Student: The target is a CRM domain-containing protein from an Opitutae bacterium: MSYTLTGKDRGRLKSLAKTRPVDLKVGKKGITDNLLSEIRRLIENEPLLKLRLSPDKSLRLEQISELEGKLPVSLIAMVGKTASFLKLDP

The starting nanobody, numbered sequentially along its chain, is: QVQLVQSGGGLVQAGGSLRLSCAASVRISDNIWIGWYRQAPGKQRELVADIWGETLINYADSGKGRFTISRDNAKNTVYLQMNRLKPEDTAVYYCHAVDLSTGRDRAWGQGTQVTVSS

Here is the predicted structure of the unmutated complex.
């Protein structure tokens, strides 16, 4: 994690993630190479990423783990079927 | 819509310093993220520093300890202070602003050349 976050900063991040529109939706095929390429382009130019994931909670948690394993991002908020991530490094 | 105007580049000897400025047409709120990027000829653009609100600051390893990002809210301006410059820092530098609450309101500055001679 590159940012040093206080509890107040985390609260602000969660509030920001809540109001931001979804950037991308993970479709029926799940976490594809094409999706990962789109995400990499997005996080090159901003630190915040909001995705709509599976309606199934178990699969959604697996998708979050897969995304954190394959991308330089960390989960900061979950709201319903969405998850928001912060880019780890410049 | 946000407009960004850059200034402060130029030619400097190795070991020297420059301060880049990025002036915004609108108030830089706590939701505005600003990153400084650079691109050398034939290379991919890279993020060198960013600032988000008052307290959230990141530096890339290439400039850590030498570069300082700051903001002046009264002037709606973000600065990149670059010290102990090396020839490898030669590039066009760009500022980029994103309103993180929308993800759609974003802008790039026009770019400024920084040339560091040995």
């Amino acid at each position: 994690m590159s940012y040093t976050l206080t509890g107040k900063d985390r609260g602000r991040l969660k509030s920001l993630a809540k109001t931001r529109p979804v950037d991308l939706k993970v479709g029926k095929k799940g976490i594809t190479d094409n999706l990962l390429s789109e995400i990499r382009r997005l996080i090159e130019n901003e630190p915040l990423l909001k995705l709509r994931l599976s309606p199934d909670k178990s699969l959604r948690l697996e998708q979050i783990s897969e995304l954190e394993g394959k991308l330089p991002v960390s989960l900061i908020a979950m709201v319903g079927k969405t998850a928001s991530f912060l880019k780890l490094d410049p | 819509q946000v407009q960004l105007v850059q200034s402060g580049g130029g030619l400097v000897q190795a070991g020297g310093s420059l301060r880049l400025s990025c002036a915004a047409s609108v108030r830089i709120s706590d939701n505005i993220w600003i990153g400084w990027y650079r691109q050398a000829p034939g290379k991919q653009r890279e993020l060198v520093a960013d600032i988000w609100g008052e307290t959230l600051i990141n530096y890339a390893d290439s400039g850590k300890g030498r570069f300082t990002i700051s903001r002046d809210n009264a002037k709606n301006t973000v600065y990149l202070q670059m010290n102990r410059l090396k020839p490898e820092d030669t590039a066009v530098y760009y500022c980029h602003a994103v309103d993180l609450s929308t993800g759609r309101d974003r802008a790039w500055g026009q770019g400024t050349q920084v040339t560091v001679s040995s």

Tutor: All structures and binding effects here come from prediction, so they are plausible estimates and not measurements.

Student: What does L100P in CDR3 do?

Tutor: It is predicted to diminish binding sharply. The binder's Leu100 lies against target Pro47 and Leu48, and its backbone hydrogen-bonds to target Arg20. With proline, the complex cannot be placed reliably. Proline has less reach and restricts the backbone, and either could disturb this anchor.

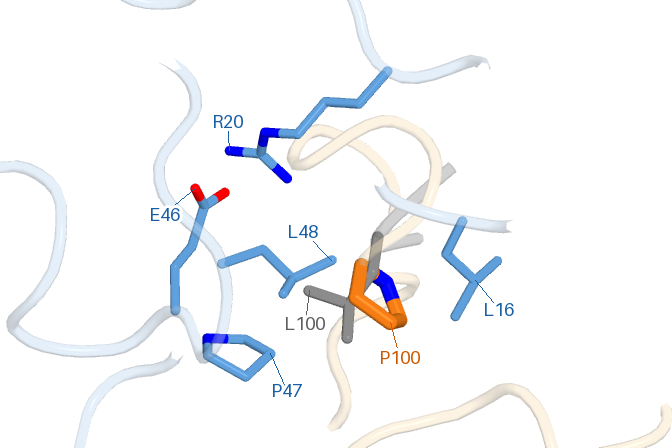
L100P beside target Leu16, Arg20, Pro47 and Leu48, with the old side chain gray, the new one orange and target residues blue. Only one of the repeated predictions is pictured each time, with dashes for its possible hydrogen bonds; the discussion ignores those that don't recur across predictions.

Student: What about D50L in CDR2?

Tutor: Computed binding goes up, and this variant becomes the template. The binder's Asp50 hydrogen-bonds to target Tyr3, whereas leucine rests against Tyr3 and Pro90. A nonpolar side chain probably suits these rings better than a charge that is costly to strip of water. Elsewhere, binder Tyr37 gains a hydrogen bond to target Asn45, while binder Trp33 loses its bond to Tyr3.

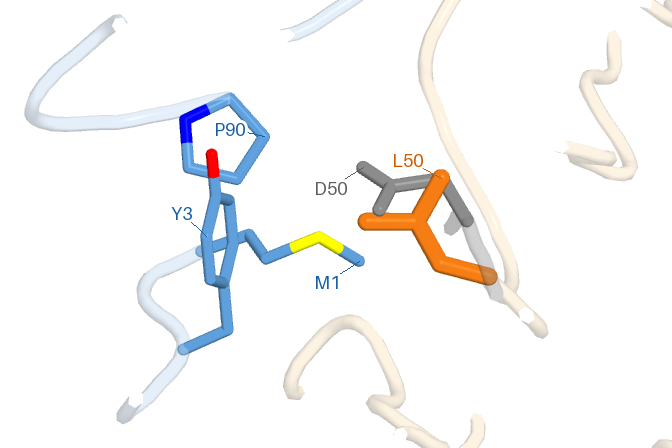
D50L with target Met1, Tyr3 and Pro90.

Student: And L50M at the same position?

Tutor: It comes out far behind in the prediction. Methionine keeps no consistent hold on the target where leucine meets Tyr3 and Pro90, and binder Tyr37 loses its bond to target Asn45. Being nonpolar seems insufficient here, and leucine's branched, less flexible shape may matter.

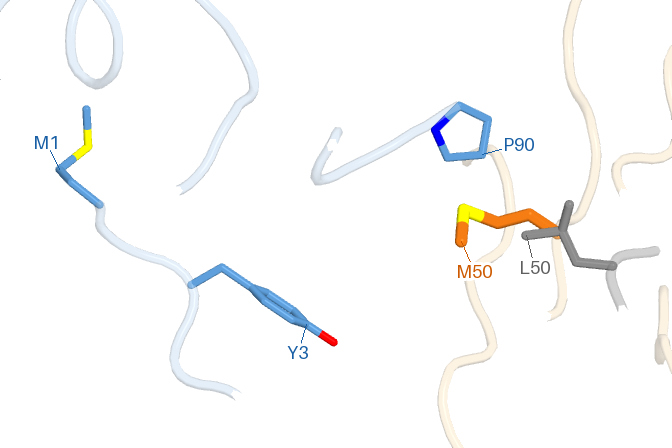
L50M with target Met1, Tyr3 and Pro90.

Student: How does N58Y in CDR2 fare?

Tutor: The modelled interaction gets stronger, so Tyr58 joins Leu50 in the template. Asparagine touches target Tyr3, while tyrosine lies against target Pro90. Aromatic rings often stack well on proline, which could explain the gain.

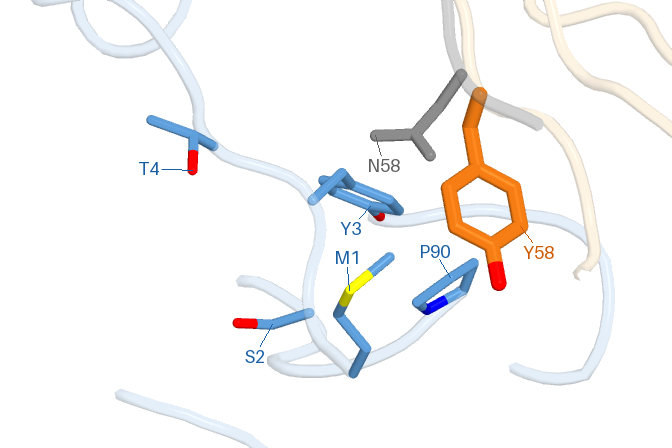
N58Y with target Met1, Tyr3 and Pro90.

Student: What happens with D30Q in CDR1?

Tutor: Computed binding hardly moves, and the template stays. The binder's Asp30 forms a salt bridge with Arg12 on a target helix, and neutral glutamine only grazes that arginine. The bridge apparently adds little, perhaps because water competes for both charges.

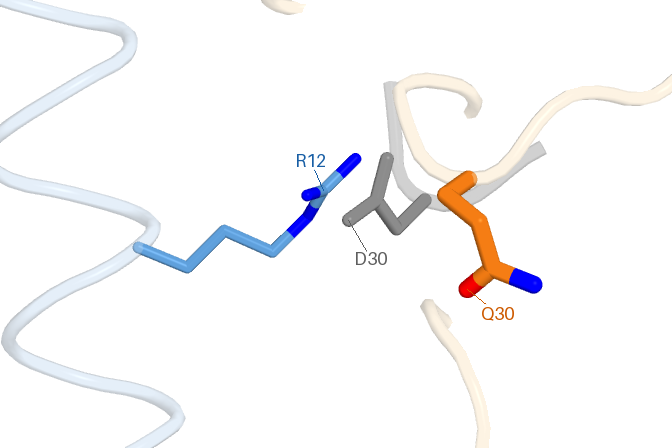
D30Q with target Arg12.

Student: And G103T in CDR3?

Tutor: It is computed to be unfavorable. Glycine only skims target Arg20 and Asp23, while threonine presses against Pro21 and Asp23. The added contact does not explain the loss, though a branched residue may strain a loop shape that glycine allows.

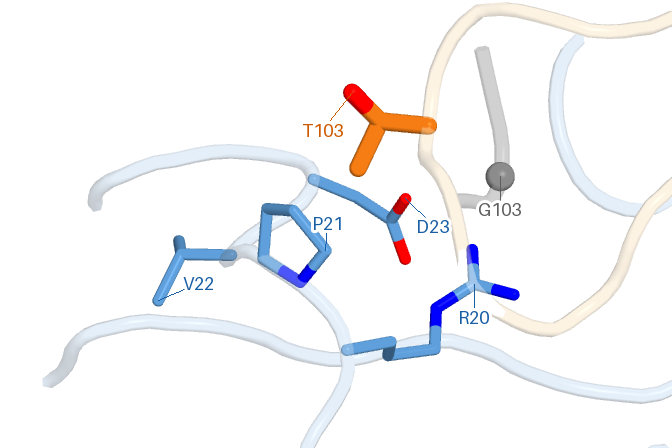
G103T with target Arg20, Pro21 and Asp23.

Student: What does L50D do in the current template?

Tutor: The modelled interaction gets much weaker. Aspartate regains its hydrogen bond to target Tyr3, but binder Trp33 loses contact with that ring. Binder Asp30 also loses its salt bridge to target Arg12, and binder Tyr37 its bond to target Asn45. This supports the idea that leucine's fit is worth more than aspartate's hydrogen bond.

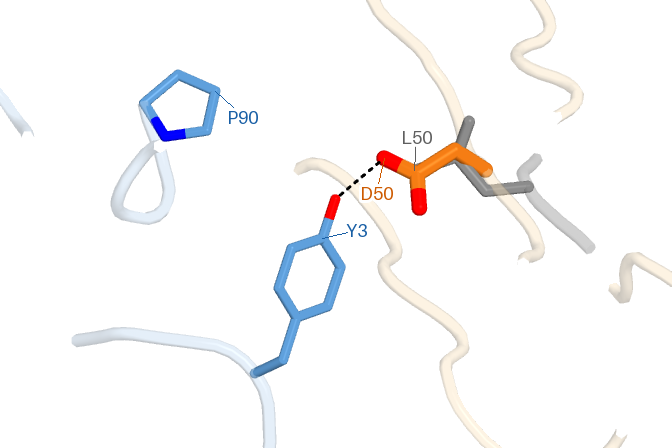
L50D with target Tyr3 and Pro90.

Student: How about W33F in CDR1?

Tutor: That variant comes out behind in the prediction. The binder's Trp33 spans target Tyr3 and Pro47. Phenylalanine keeps Pro47 and touches Glu46, but lets go of Tyr3. The larger ring system seems necessary to reach both parts of the target.

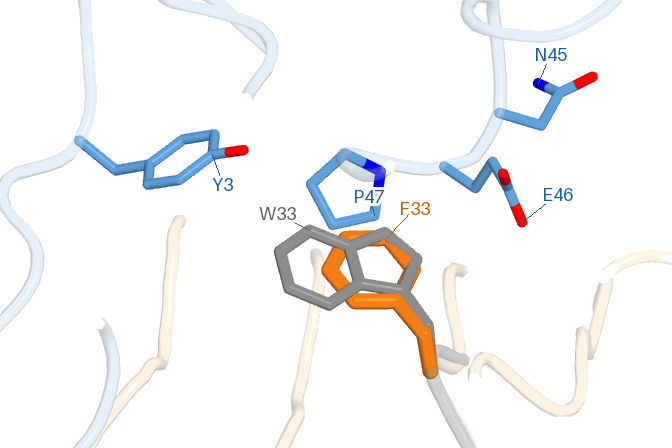
W33F with target Tyr3, Glu46 and Pro47.

Student: What is the effect of R106L in CDR3?

Tutor: Computed binding drops steeply. The binder's Arg106 makes a salt bridge with target Glu46, despite sitting near the positive target Arg20. Leucine cannot pair with glutamate, and the variant has no dependable binding arrangement. The charge pair probably helps hold CDR3 in place.

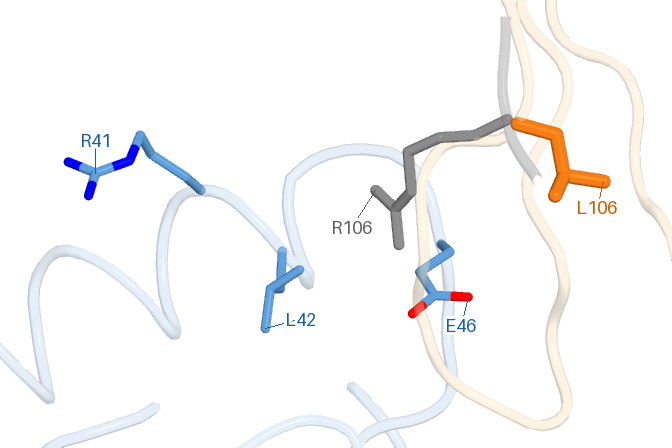
R106L laid onto the template's pose, with target Arg41, Leu42 and Glu46.

Student: And L100W?

Tutor: It is computed to be strongly unfavorable. In this template, Leu100 nestles among target Leu16, Glu46, Pro47 and Leu48. Tryptophan leaves the docking uncertain, so its contacts cannot be trusted, but it may simply be too bulky for that space.

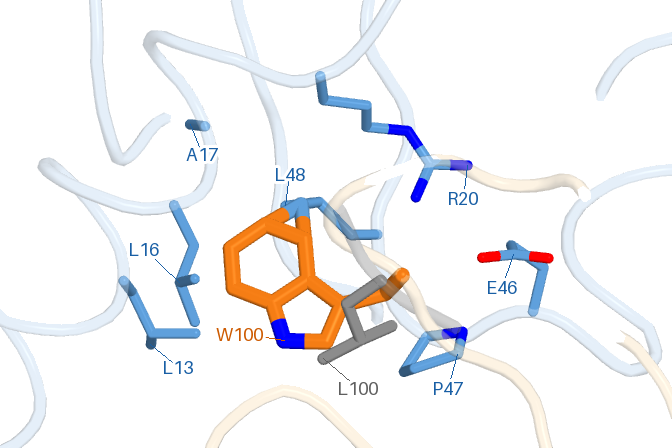
L100W with target Leu16, Arg20, Glu46, Pro47 and Leu48.

Student: What does V98A in CDR3 do?

Tutor: It is predicted to boost binding, and the template now carries Leu50, Tyr58 and Ala98. Valine and alanine both touch target Glu46, so the contacts do not reveal why. A smaller side chain may ease crowding near the glutamate that pairs with binder Arg106.

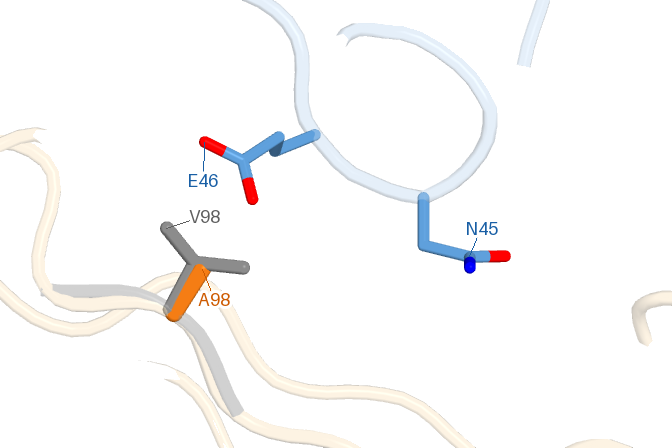
V98A with target Asn45 and Glu46.

Student: What about R104K, also in CDR3?

Tutor: The prediction is essentially level, so Arg104 stays. It only brushes target Pro21, and lysine finds no lasting partner. Exchanging one positive side chain for another seems to matter little at the rim.

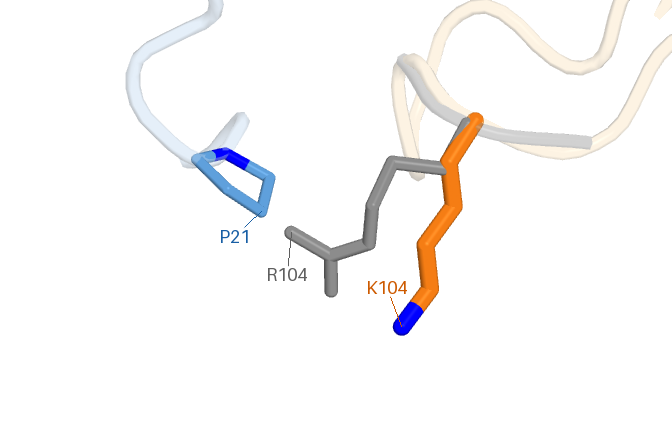
R104K with target Pro21.

Student: And T55S in CDR2?

Tutor: The modelled interaction is about the same, and threonine is kept. It makes glancing contact with target Thr6 and Asp9, and serine with Asp9 alone. The missing methyl group apparently contributes little.

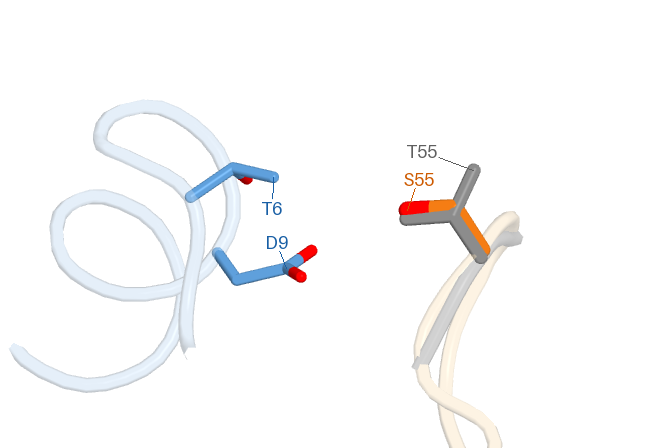
T55S with target Thr6 and Asp9.

Student: How does N31K in CDR1 come out?

Tutor: It is computed to be roughly neutral and is not carried forward. The binder's Asn31 hydrogen-bonds to target Arg12, while lysine just skirts Arg12 and Leu16. As at position 30, a polar link to this arginine looks dispensable.

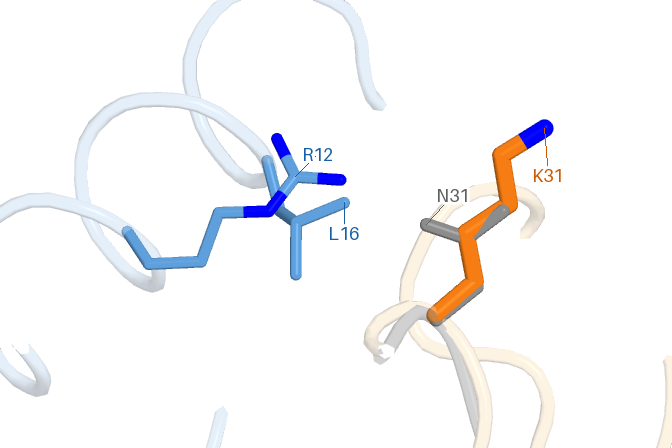
N31K with target Arg12 and Leu16.

Student: What happens with L100K?

Tutor: Computed binding goes down a long way, and no reliable complex emerges. Leucine sits against target Leu16, Pro47 and Leu48. Lysine would bring a charge into that nonpolar patch, close to the positive target Arg20, which is probably costly.

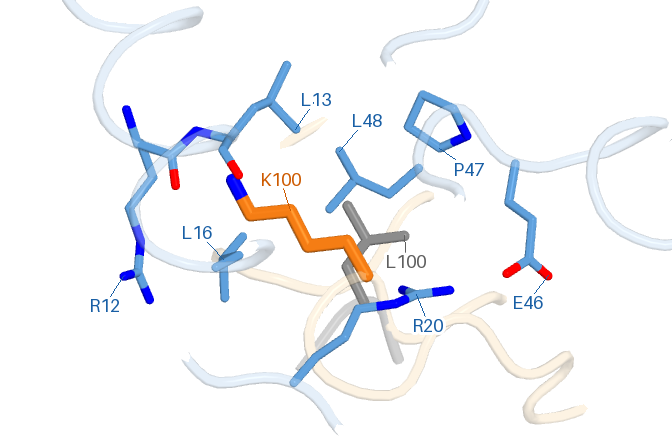
L100K laid onto the template's pose, with target Leu16, Arg20, Pro47 and Leu48.

Student: And L56I in CDR2?

Tutor: Predicted binding is little changed, so leucine remains. It contacts target Leu5, whereas isoleucine only grazes Thr4. Neighboring binder Ile57 gains a backbone hydrogen bond with target Thr4 and contact with Tyr3, while binder Asp30 loses its salt bridge. The gains and losses may cancel.

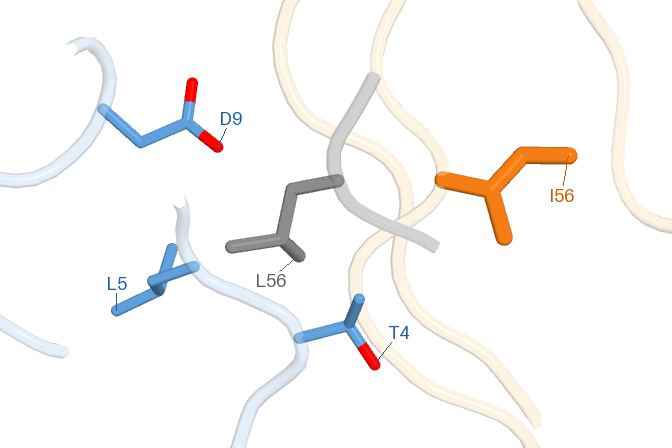
L56I with target Thr4, Leu5 and Asp9.

Student: What does W52N in CDR2 do?

Tutor: It is predicted to diminish binding greatly. The binder's Trp52 covers Asp9, Arg12 and Leu13 along a target helix. With asparagine, the nanobody's placement becomes uncertain. A small polar side chain presumably cannot replace that broad surface.

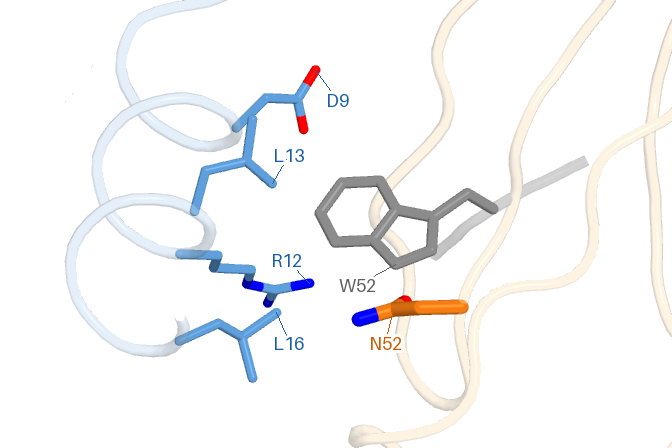
W52N with target Asp9, Arg12, Leu13 and Leu16.

Student: How about R106Y?

Tutor: The modelled interaction gets weaker. Tyrosine still touches target Glu46 and hydrogen-bonds to target Asn45, but the salt bridge is gone, and binder Tyr37 loses its own hold on Asn45. The loss is smaller than with leucine, perhaps because the new polar contact partly compensates. Both results suggest that Glu46 prefers a positive partner.

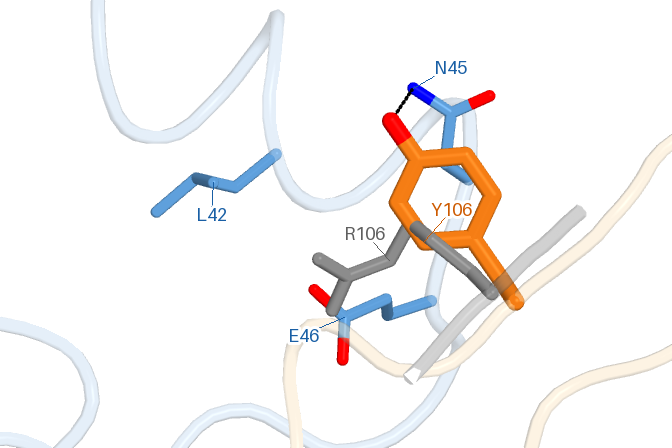
R106Y with target Leu42, Asn45 and Glu46.

Student: And L100F?

Tutor: It falls far behind in the prediction. Leucine's fit against target Leu16, Pro47 and Leu48 gives way to a complex with no trustworthy arrangement. Phenylalanine is nonpolar too, so the failure of all four replacements suggests that size and shape count along with polarity.

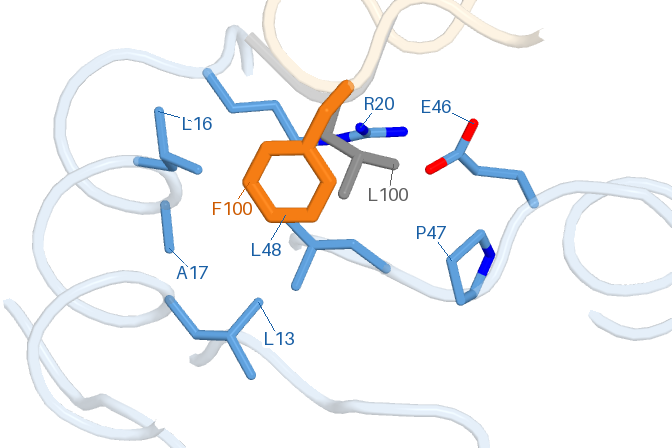
L100F with target Leu16, Arg20, Pro47 and Leu48.

Student: Which design is best overall?

Tutor: D50L+N58Y+V98A, which comes out far ahead of the start in the prediction and has a confidently modelled interface. Its sequence is: QVQLVQSGGGLVQAGGSLRLSCAASVRISDNIWIGWYRQAPGKQRELVALIWGETLIYYADSGKGRFTISRDNAKNTVYLQMNRLKPEDTAVYYCHAADLSTGRDRAWGQGTQVTVSS

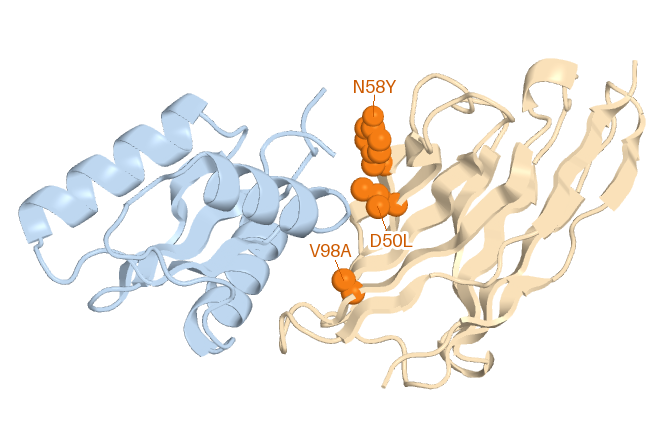
The final complex, with the target pale blue, the binder pale orange and side chains that differ from the start as orange spheres.

Student: What does this target want from a binder?

Tutor: The predictions favor well-fitted nonpolar side chains and one key charge pair. Binder Leu100 suits the patch formed by target Leu16, Pro47 and Leu48. Tryptophan at 52 covers the target helix around Leu13, and tryptophan at 33 spans target Tyr3 and Pro47. Leucine at 50 fits against target Tyr3, and tyrosine at 58 against target Met1 and Pro90. Near target Glu46, the favored combination is arginine at 106 and a small alanine at 98.

Binder positions 30, 31, 55, 56 and 104 each tolerate the one substitution tried. The predictions argue against proline, lysine or aromatic rings at 100, aspartate or methionine at 50, shrinking either tryptophan, removing the charge at 106, and replacing Gly103 with threonine.